A nanobody against an Ectobacillus nucleotidyltransferase family protein

The target was a nucleotidyltransferase family protein from Ectobacillus. Its site combined a helical surface, bearing aromatic and lysine side chains, with neighbouring loops and a short stretch of strand.

Target sequence: MTDNEELFKKLQERAMDIKQFNVEQLGIFGSFARGDATETSDIDILVKFNDGHKKFKSYMGLKFYLEGLLGREVDLVTSESIRKEIQPHIKEDIRYVQGL

Starting nanobody (VHH) sequence: QVQLQESGGGLVQAGGSLRLSCAGSGRTISTLPVAWFRQAPGKEREFVSSIEPDDGSTVYRDSVKGRFTIARDNAANAVYLQMNSLKPEDTAVYYCAALDYNRRTLYWGQGTQVTVSS

The two are predicted to dock like this:
């Protein structure tokens, strides 16, 4: 019963903890957002860090935190790293955490 | 794609110094953030230091600030960790890692042992 609503609820409940990683935006996209994830699917998460805060430690710290929270591998994609060919796909699917 | 090889570890007396090297091959690491992690027996791998490609800014875990210095040598396709004033608590296997945001891949080296005796 790990559906996208349960995962999104976990993220939403921890918004204040996530904010401590200097996160401006965070959202679930990909197969979990569409509802077609399998038992082995990674969770696709888009992140935008506050200006000047995209650093190795912030990225990896957040990735590890989210993997611990969600119990599954997280594919953490930064907003600056998105290639133009995949942007429309992300826009269709993404669900943002509020309160960041 | 990116292969990393650490070197420079060894046995050193407390108060001593070591310089670790992280050499990249396959692709250049000059455009990637690079970090050092360490793992002591029975403990989780922990962040030590990182260096950014753009502005060269650095981050250190609090317990190593002032003792460790990370530096990048793009001509050598390498990153170094100068470790001064070593303490027994610094004993660990040290790993370098390079992060490719575009491929969403974290490349790890095989590690180099650092042992600090009292």
């Amino acid at each position: 019963m790990t559906d996208n609503e349960e995962l999104f609820k976990k993220l939403q409940e921890r918004a204040m903890d996530i904010k401590q990683f200097n996160v401006e935006q965070l959202g679930i996209f990909g197969s979990f957002a569409r509802g077609d994830a399998t038992e082995t699917s990674d969770i696709d998460i888009l992140v935008k860090f506050n200006d000047g805060h995209k650093k190795f430690k912030s990225y990896m710290g957040l990735k590890f935190y989210l993997e611990g929270l969600l119990g599954r591998e997280v594919d953490l994609v930064t907003s600056e790293s998105i290639r133009k060919e995949i942007q429309p796909h992300i826009k269709e699917d993404i669900r943002y955490v509020q309160g960041l | 794609q990116v292969q990393l090889q650490e070197s420079g570890g060894g046995l050193v007396q407390a108060g001593g110094s070591l310089r670790l090297s992280c050499a990249g091959s396959g692709r250049t690491i000059s455009t990637l953030p690079v970090a050092w992690f360490r793992q002591a027996p029975g403990k989780e791998r922990e962040f030590v230091s990182s260096i950014e490609p753009d502005d060269g800014s650095t981050v250190y875990r609090d317990s190593v600030k002032g003792r460790f210095t990370i530096a990048r040598d793009n001509a050598a396709n390498a990153v170094y960790l100068q470790m001064n004033s070593l303490k027994p608590e610094d004993t660990a296997v040290y790993y370098c890692a390079a992060l490719d945001y575009n491929r969403r891949t974290l490349y790890w080296g095989q590690g180099t042992q650092v042992t600090v005796s009292s």

All structures and effects on binding were computed predictions, and none was measured. Residues are numbered sequentially along each chain, without an antibody numbering scheme.

The starting interface centred on target F56, which was surrounded by binder P33 and A35 in CDR1, F37 in the framework, S50 in CDR2, and A97, L99 and L106 in CDR3. CDR2 also met target K55 and K57, while binder Y101 lay against target K54, Y59 and T78, and binder R104 formed a salt bridge with target D75. Each candidate was made by mutating the running best, initially this starting design.

The first candidate was A35L+N102R. In CDR1, A35 rested against target F56, while N102 in CDR3 only grazed target S81. Predicted affinity fell far below that of the running best, and the pair was dropped. The variant could not be placed reliably on the target. Leucine may have crowded F56, or arginine may have been repelled by nearby target K84, but the two effects could not be separated.

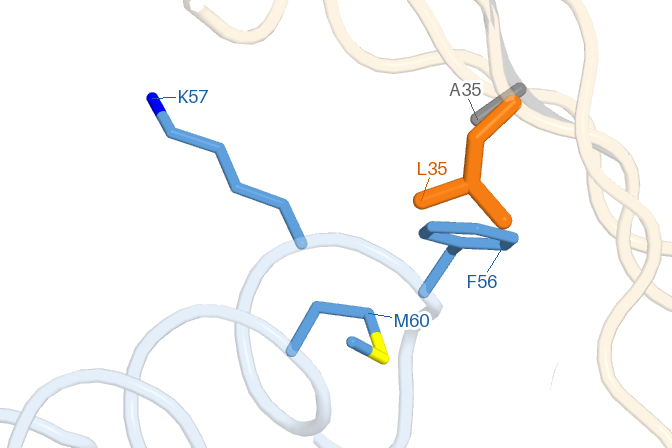
A35L is shown near target F56, K57 and M60, with the variant laid onto the earlier pose, the old side chain in gray, the new one in orange and target residues in blue. These views use one predicted model apiece and draw its polar contacts as dashes; the description keeps to bonds found in a majority of the models.

P33I replaced a CDR1 proline that lay against target F56. Modelled affinity worsened sharply, and the starting design remained the running best. No dependable bound arrangement emerged. A plausible reading was that the bulkier, branched isoleucine needed more room than was available beside the target's ring.

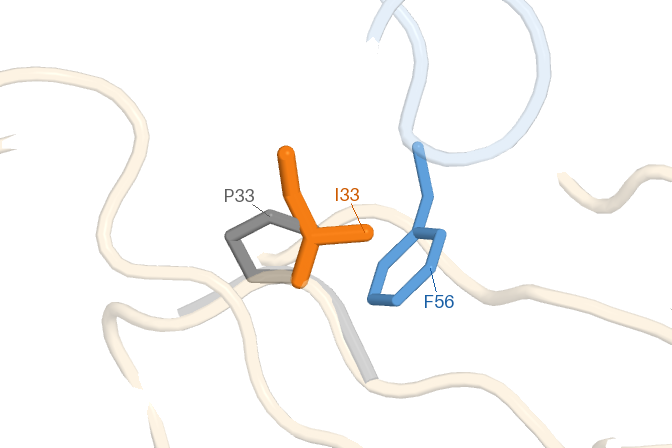
P33I is shown beside target F56, with the variant laid onto the earlier pose.

A98V changed a CDR3 alanine that had only marginal contact with target F56. The mutation was predicted to weaken binding and was not kept. The position of the nanobody became uncertain, leaving no contacts to explain the loss. Valine branches close to the backbone and might have disturbed the segment that presented binder A97 and L99 to the target.

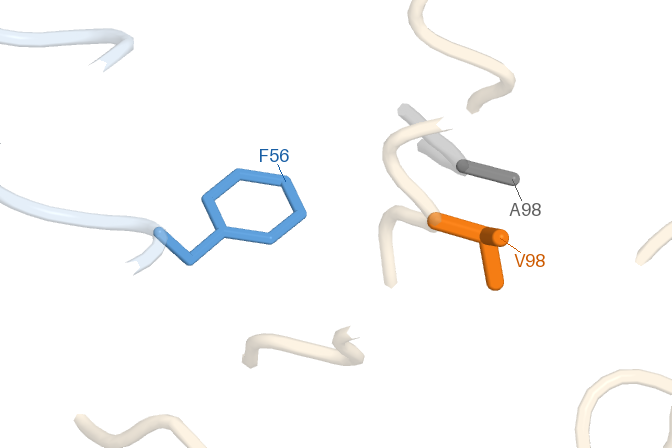
A98V is shown with target F56.

V34P altered a CDR1 valine that scarcely reached target F56, although both its neighbours in the chain pressed on that ring. With this mutation, the complex was expected to form far less readily, so valine stayed. No convincing binding geometry was found. Proline restricts the backbone and lacks an amide hydrogen, so it probably distorted the support for binder P33 and A35.

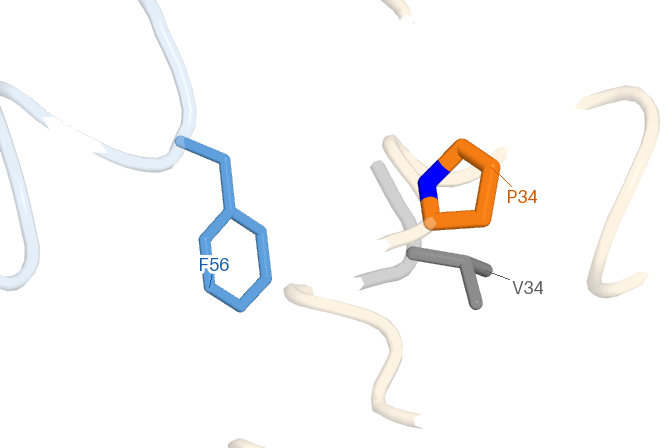
V34P is shown with target F56.

L99F+L106M exchanged two CDR3 leucines. L99 had touched target F56 and Y59, and L106 had touched target F56 and M60. Computed affinity diminished against the running best, and neither mutation was retained. The variant had no reliable pose. Both replacements were hydrophobic, which suggested that this patch was sensitive to shape as well, though either mutation could have been responsible.

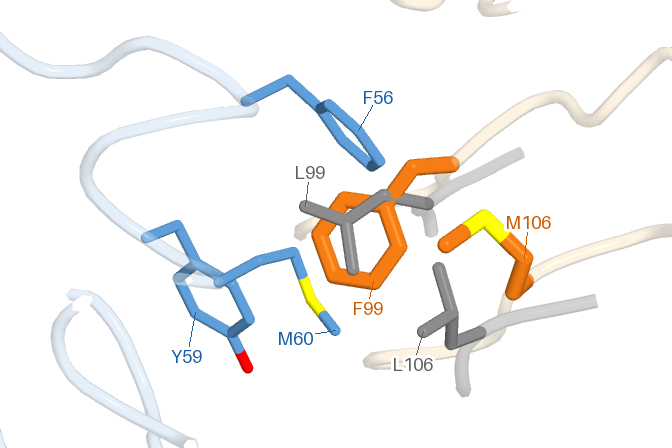
L99F+L106M is shown with target F56, Y59 and M60.

P33A returned to the CDR1 proline that bordered target F56. Predicted affinity improved greatly, and this candidate became the running best. Alanine still touched F56. Elsewhere, binder V59 gained contact with target K55 and binder Y101 formed a hydrogen bond to the backbone of F56, while binder L106 lost contact with target M60. Taken with the isoleucine result, this suggested that a small residue at position 33 let the surrounding loops settle more favourably on the target.

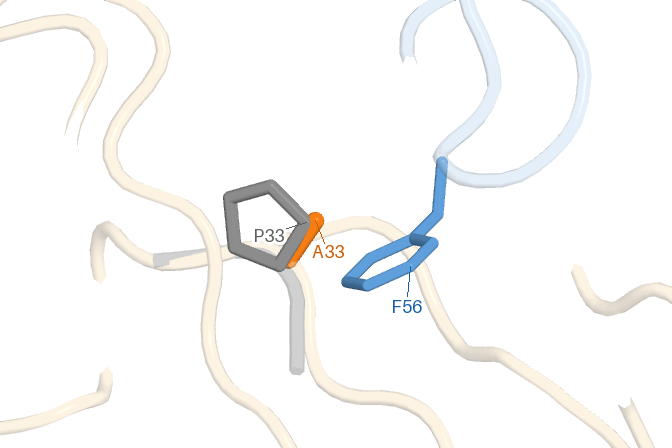
P33A is shown beside target F56.

S57R replaced the CDR2 serine that formed a hydrogen bond with target K55. It weakened predicted binding severely and was discarded. Arginine found no lasting partner on the target, and binder A97 lost its contact with target F56. The likely cost was the exchange of a short hydrogen bond acceptor for a long, positively charged side chain next to a lysine.

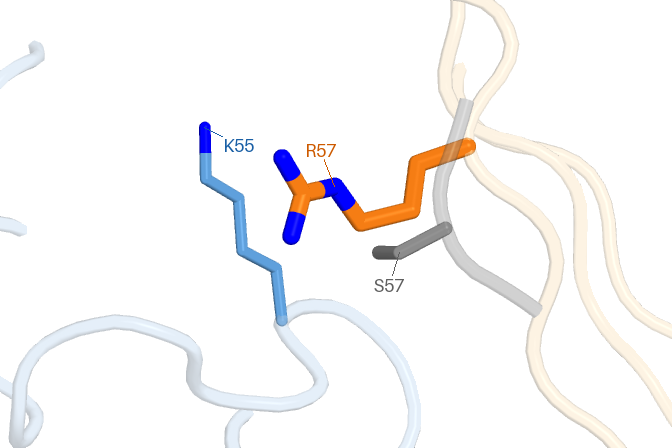
S57R is shown with target K55.

A35S+L99Y changed CDR1 and CDR3 together. In the running best, A35 touched target F56, and L99 lay against target F56, Y59 and M60. With these mutations, the complex was predicted to form much less readily, and both were set aside. The bound structure could not be modelled with confidence. Each mutation brought a hydroxyl group into a nonpolar region, where burial is costly without a hydrogen bond partner, and tyrosine also added bulk. Either change might have spoiled the fit.

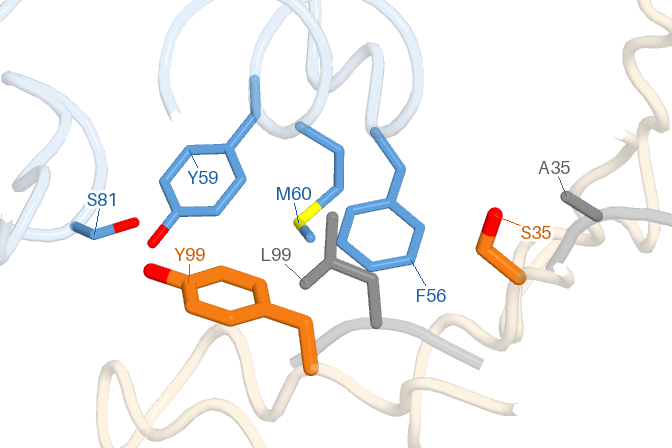
A35S+L99Y is shown with target F56, Y59, M60 and S81.

N102S shortened the CDR3 asparagine that brushed target S81. Modelled affinity dropped far below that of the running best, which stayed in place. Serine made similarly faint contact with S81. Binder A97 lost target F56, and contact with target M60 passed from binder L99 to L106. These shifts hinted at a rearranged CDR3, but the contacts at position 102 did not explain so large a loss.

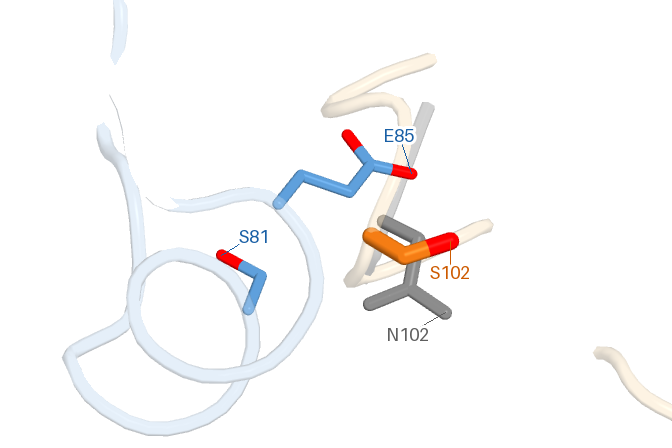
N102S is shown with target S81 and E85.

N102D put a negative charge on the same lightly engaged position beside target S81. Computed affinity improved, and the mutation joined P33A in the running best. Aspartate formed a hydrogen bond with S81 and a salt bridge with target K84. Because aspartate and asparagine are nearly the same size, the gain probably came from the carboxylate, which could accept a hydrogen bond and pair with the lysine without needing more space.

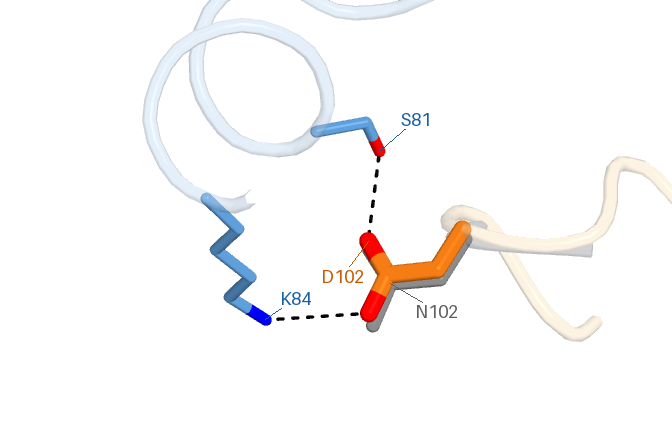
N102D is shown with target S81 and K84.

S57D+V59F altered two CDR2 residues that met target K55, S57 through a hydrogen bond and V59 through packing. The pair was predicted to weaken binding greatly and was not carried forward. Aspartate made no persistent target contact, and phenylalanine lay against target H53 and K54 instead of K55. Placing an acid near a lysine had therefore not been enough to create a salt bridge. The larger ring may have displaced this edge of the interface, although neither mutation was examined alone.

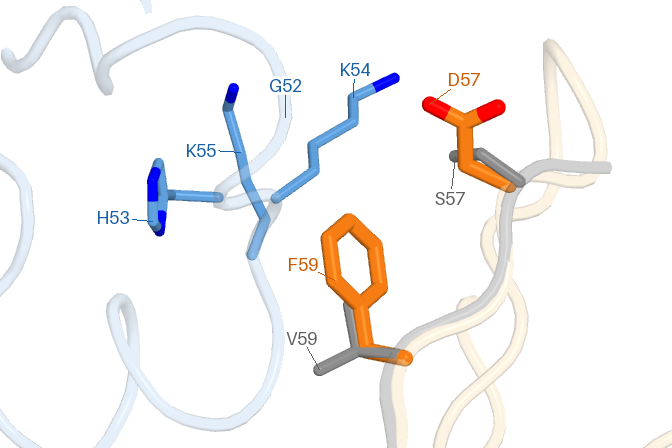
S57D+V59F is shown with target G52, H53, K54 and K55, with the old binder laid onto the new pose.

V34M lengthened the CDR1 valine that lay almost out of reach of target F56. With methionine there, the complex was expected to form about as readily as before, and the running best kept valine. Methionine also made little contact with F56. This tolerance supported the idea that the earlier proline had acted through the backbone.

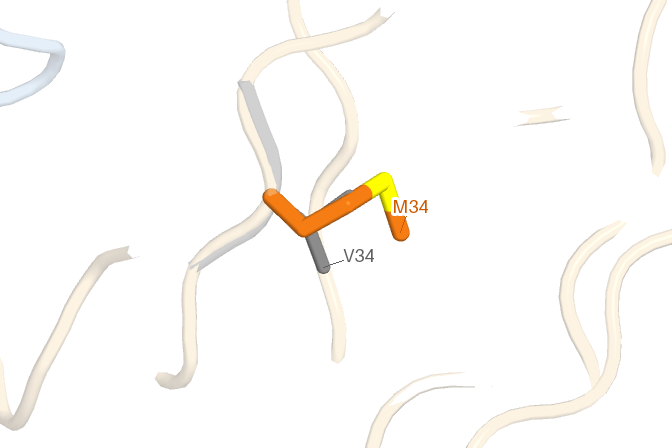
V34M is shown with no target residue close enough to be drawn.

V34I+D102S combined another mutation at that peripheral valine with replacement of the aspartate bonded to target S81 and K84. Predicted affinity was much lower than in the running best, and the pair was rejected. Isoleucine only skimmed target F56. Serine kept neither the hydrogen bond nor the salt bridge, and the backbone hydrogen bond from binder Y101 to S81 also disappeared. Loss of this polar network was the likelier cause, though a contribution from isoleucine could not be excluded.

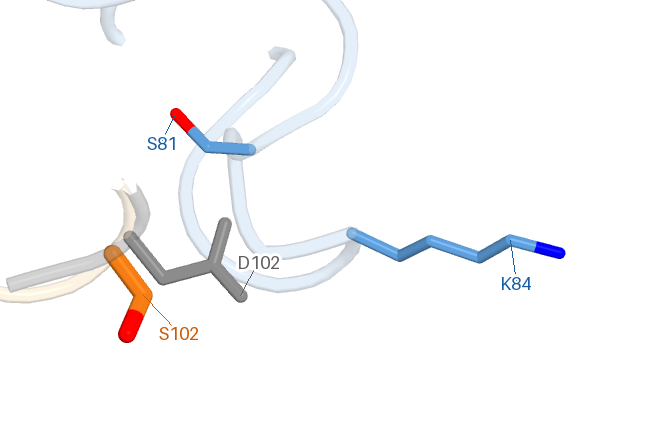
D102S is shown with target S81 and K84.

A98F+D102E enlarged two CDR3 residues: A98, at the fringe of target F56, and D102, the partner of target S81 and K84. Modelled affinity worsened, leaving the running best unchanged. Phenylalanine hardly engaged F56, while glutamate only brushed S81 and made no salt bridge with K84. Binder R104 gained packing against target D75. Glutamate preserved the charge, so its extra length may have misplaced the carboxylate, but the share due to A98F remained unknown.

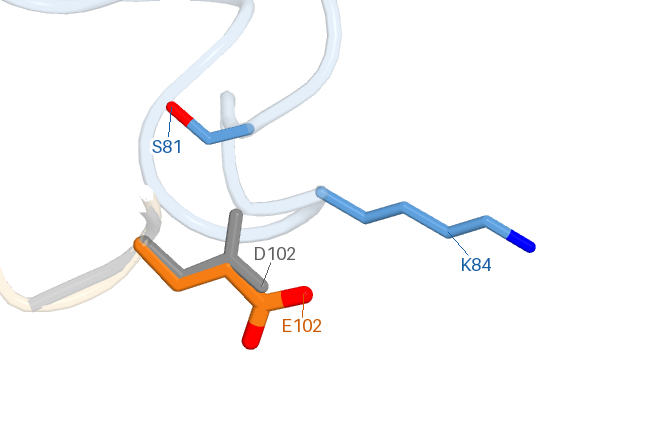
D102E is shown with target S81 and K84.

L99F, this time alone, replaced the CDR3 leucine nestled against target F56, Y59 and M60. It weakened computed binding markedly, and leucine was retained. No trustworthy pose was obtained. In line with the earlier pairs containing phenylalanine or tyrosine here, the large loss suggested that a rigid aromatic ring fitted poorly in the space that leucine occupied.

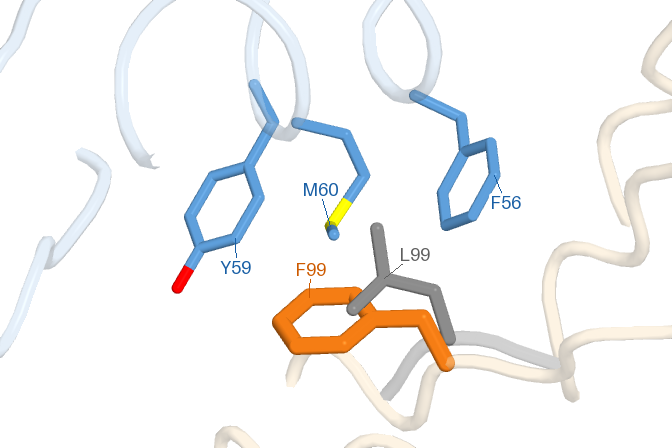
L99F is shown with target F56, Y59 and M60.

P53S+L106F changed a CDR2 proline with no regular target contact and a CDR3 leucine that, in this comparison, touched target F56 and M60. With both mutations, the complex was predicted to form more readily, and the candidate became the running best. Serine likewise had no stable partner, whereas phenylalanine spread across target F56, Y59, M60 and K63. Binder F37 gained contact with M60, while binder L99 lost it and binder A33 no longer touched F56. Broader coverage of the helix by the new ring was the more evident explanation, but an indirect effect of P53S on CDR2 remained possible.

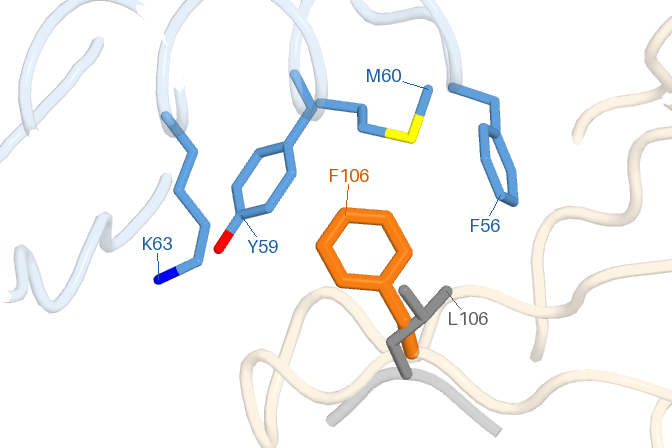
L106F is shown with target F56, Y59, M60 and K63.

L99M+D102A replaced the leucine lying on target F56 and Y59 and the aspartate bonded to target S81 and K84. Predicted affinity fell steeply from that of the running best, and neither mutation was kept. Methionine preserved leucine's partners, but alanine could make neither of aspartate's polar bonds. Binder Y101 lost its backbone hydrogen bond to S81, binder A97 lost F56 and binder F106 lost Y59, although binder R104 gained packing on target D75. The missing aspartate probably mattered, as suspected in earlier pairs, but methionine could also have unsettled the packing.

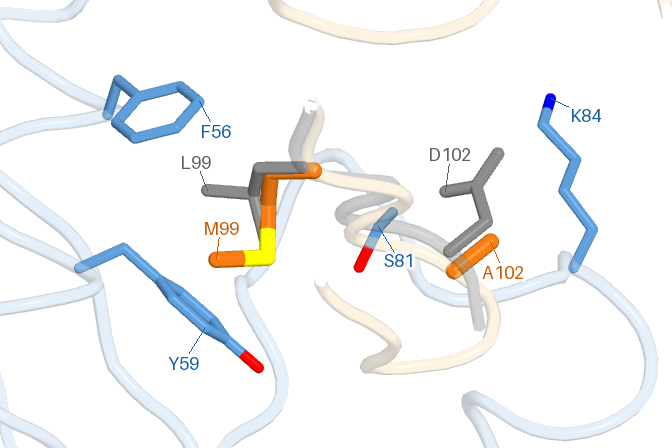
L99M+D102A is shown with target F56, Y59, S81 and K84.

The best design overall carried P33A+P53S+N102D+L106F. It was predicted to bind far better than the starting nanobody, and its interface was modelled with confidence.

Final sequence: QVQLQESGGGLVQAGGSLRLSCAGSGRTISTLAVAWFRQAPGKEREFVSSIESDDGSTVYRDSVKGRFTIARDNAANAVYLQMNSLKPEDTAVYYCAALDYDRRTFYWGQGTQVTVSS

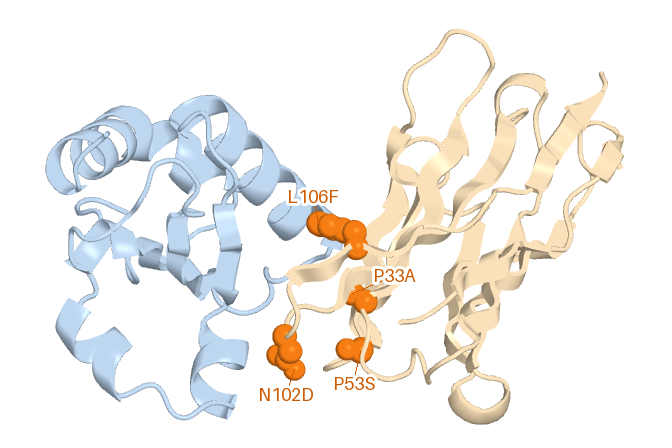
The whole final complex is shown with the target in pale blue, the binder in pale orange and the side chains that differ from the start as orange spheres.

The predictions favoured a close, nonpolar enclosure for target F56, supplied by binder A35, F37, A97, L99 and F106. The preferred size depended on position: alanine at 33, leucine at 99, and apparently an aromatic ring at 106, where it could extend along the helix to target K63, although that ring was assessed only alongside P53S.

Around this core, the predictions favoured well-placed polar groups. The clearest was aspartate at binder position 102, facing target S81 and K84. The final model also paired binder D54 with target K54, binder S57 with target K55 and binder R104 with target D75, while binder E52 and Y101 formed hydrogen bonds to the backbone of target F56.

The predictions disfavoured isoleucine at binder position 33, proline at 34, arginine at 57, valine at 98, an aromatic ring at 99 and serine at 102. Mutations at 35 and 59 fared poorly too, but only in pairs. Every candidate that gave up D102 was predicted to bind less well, including the one that kept its charge.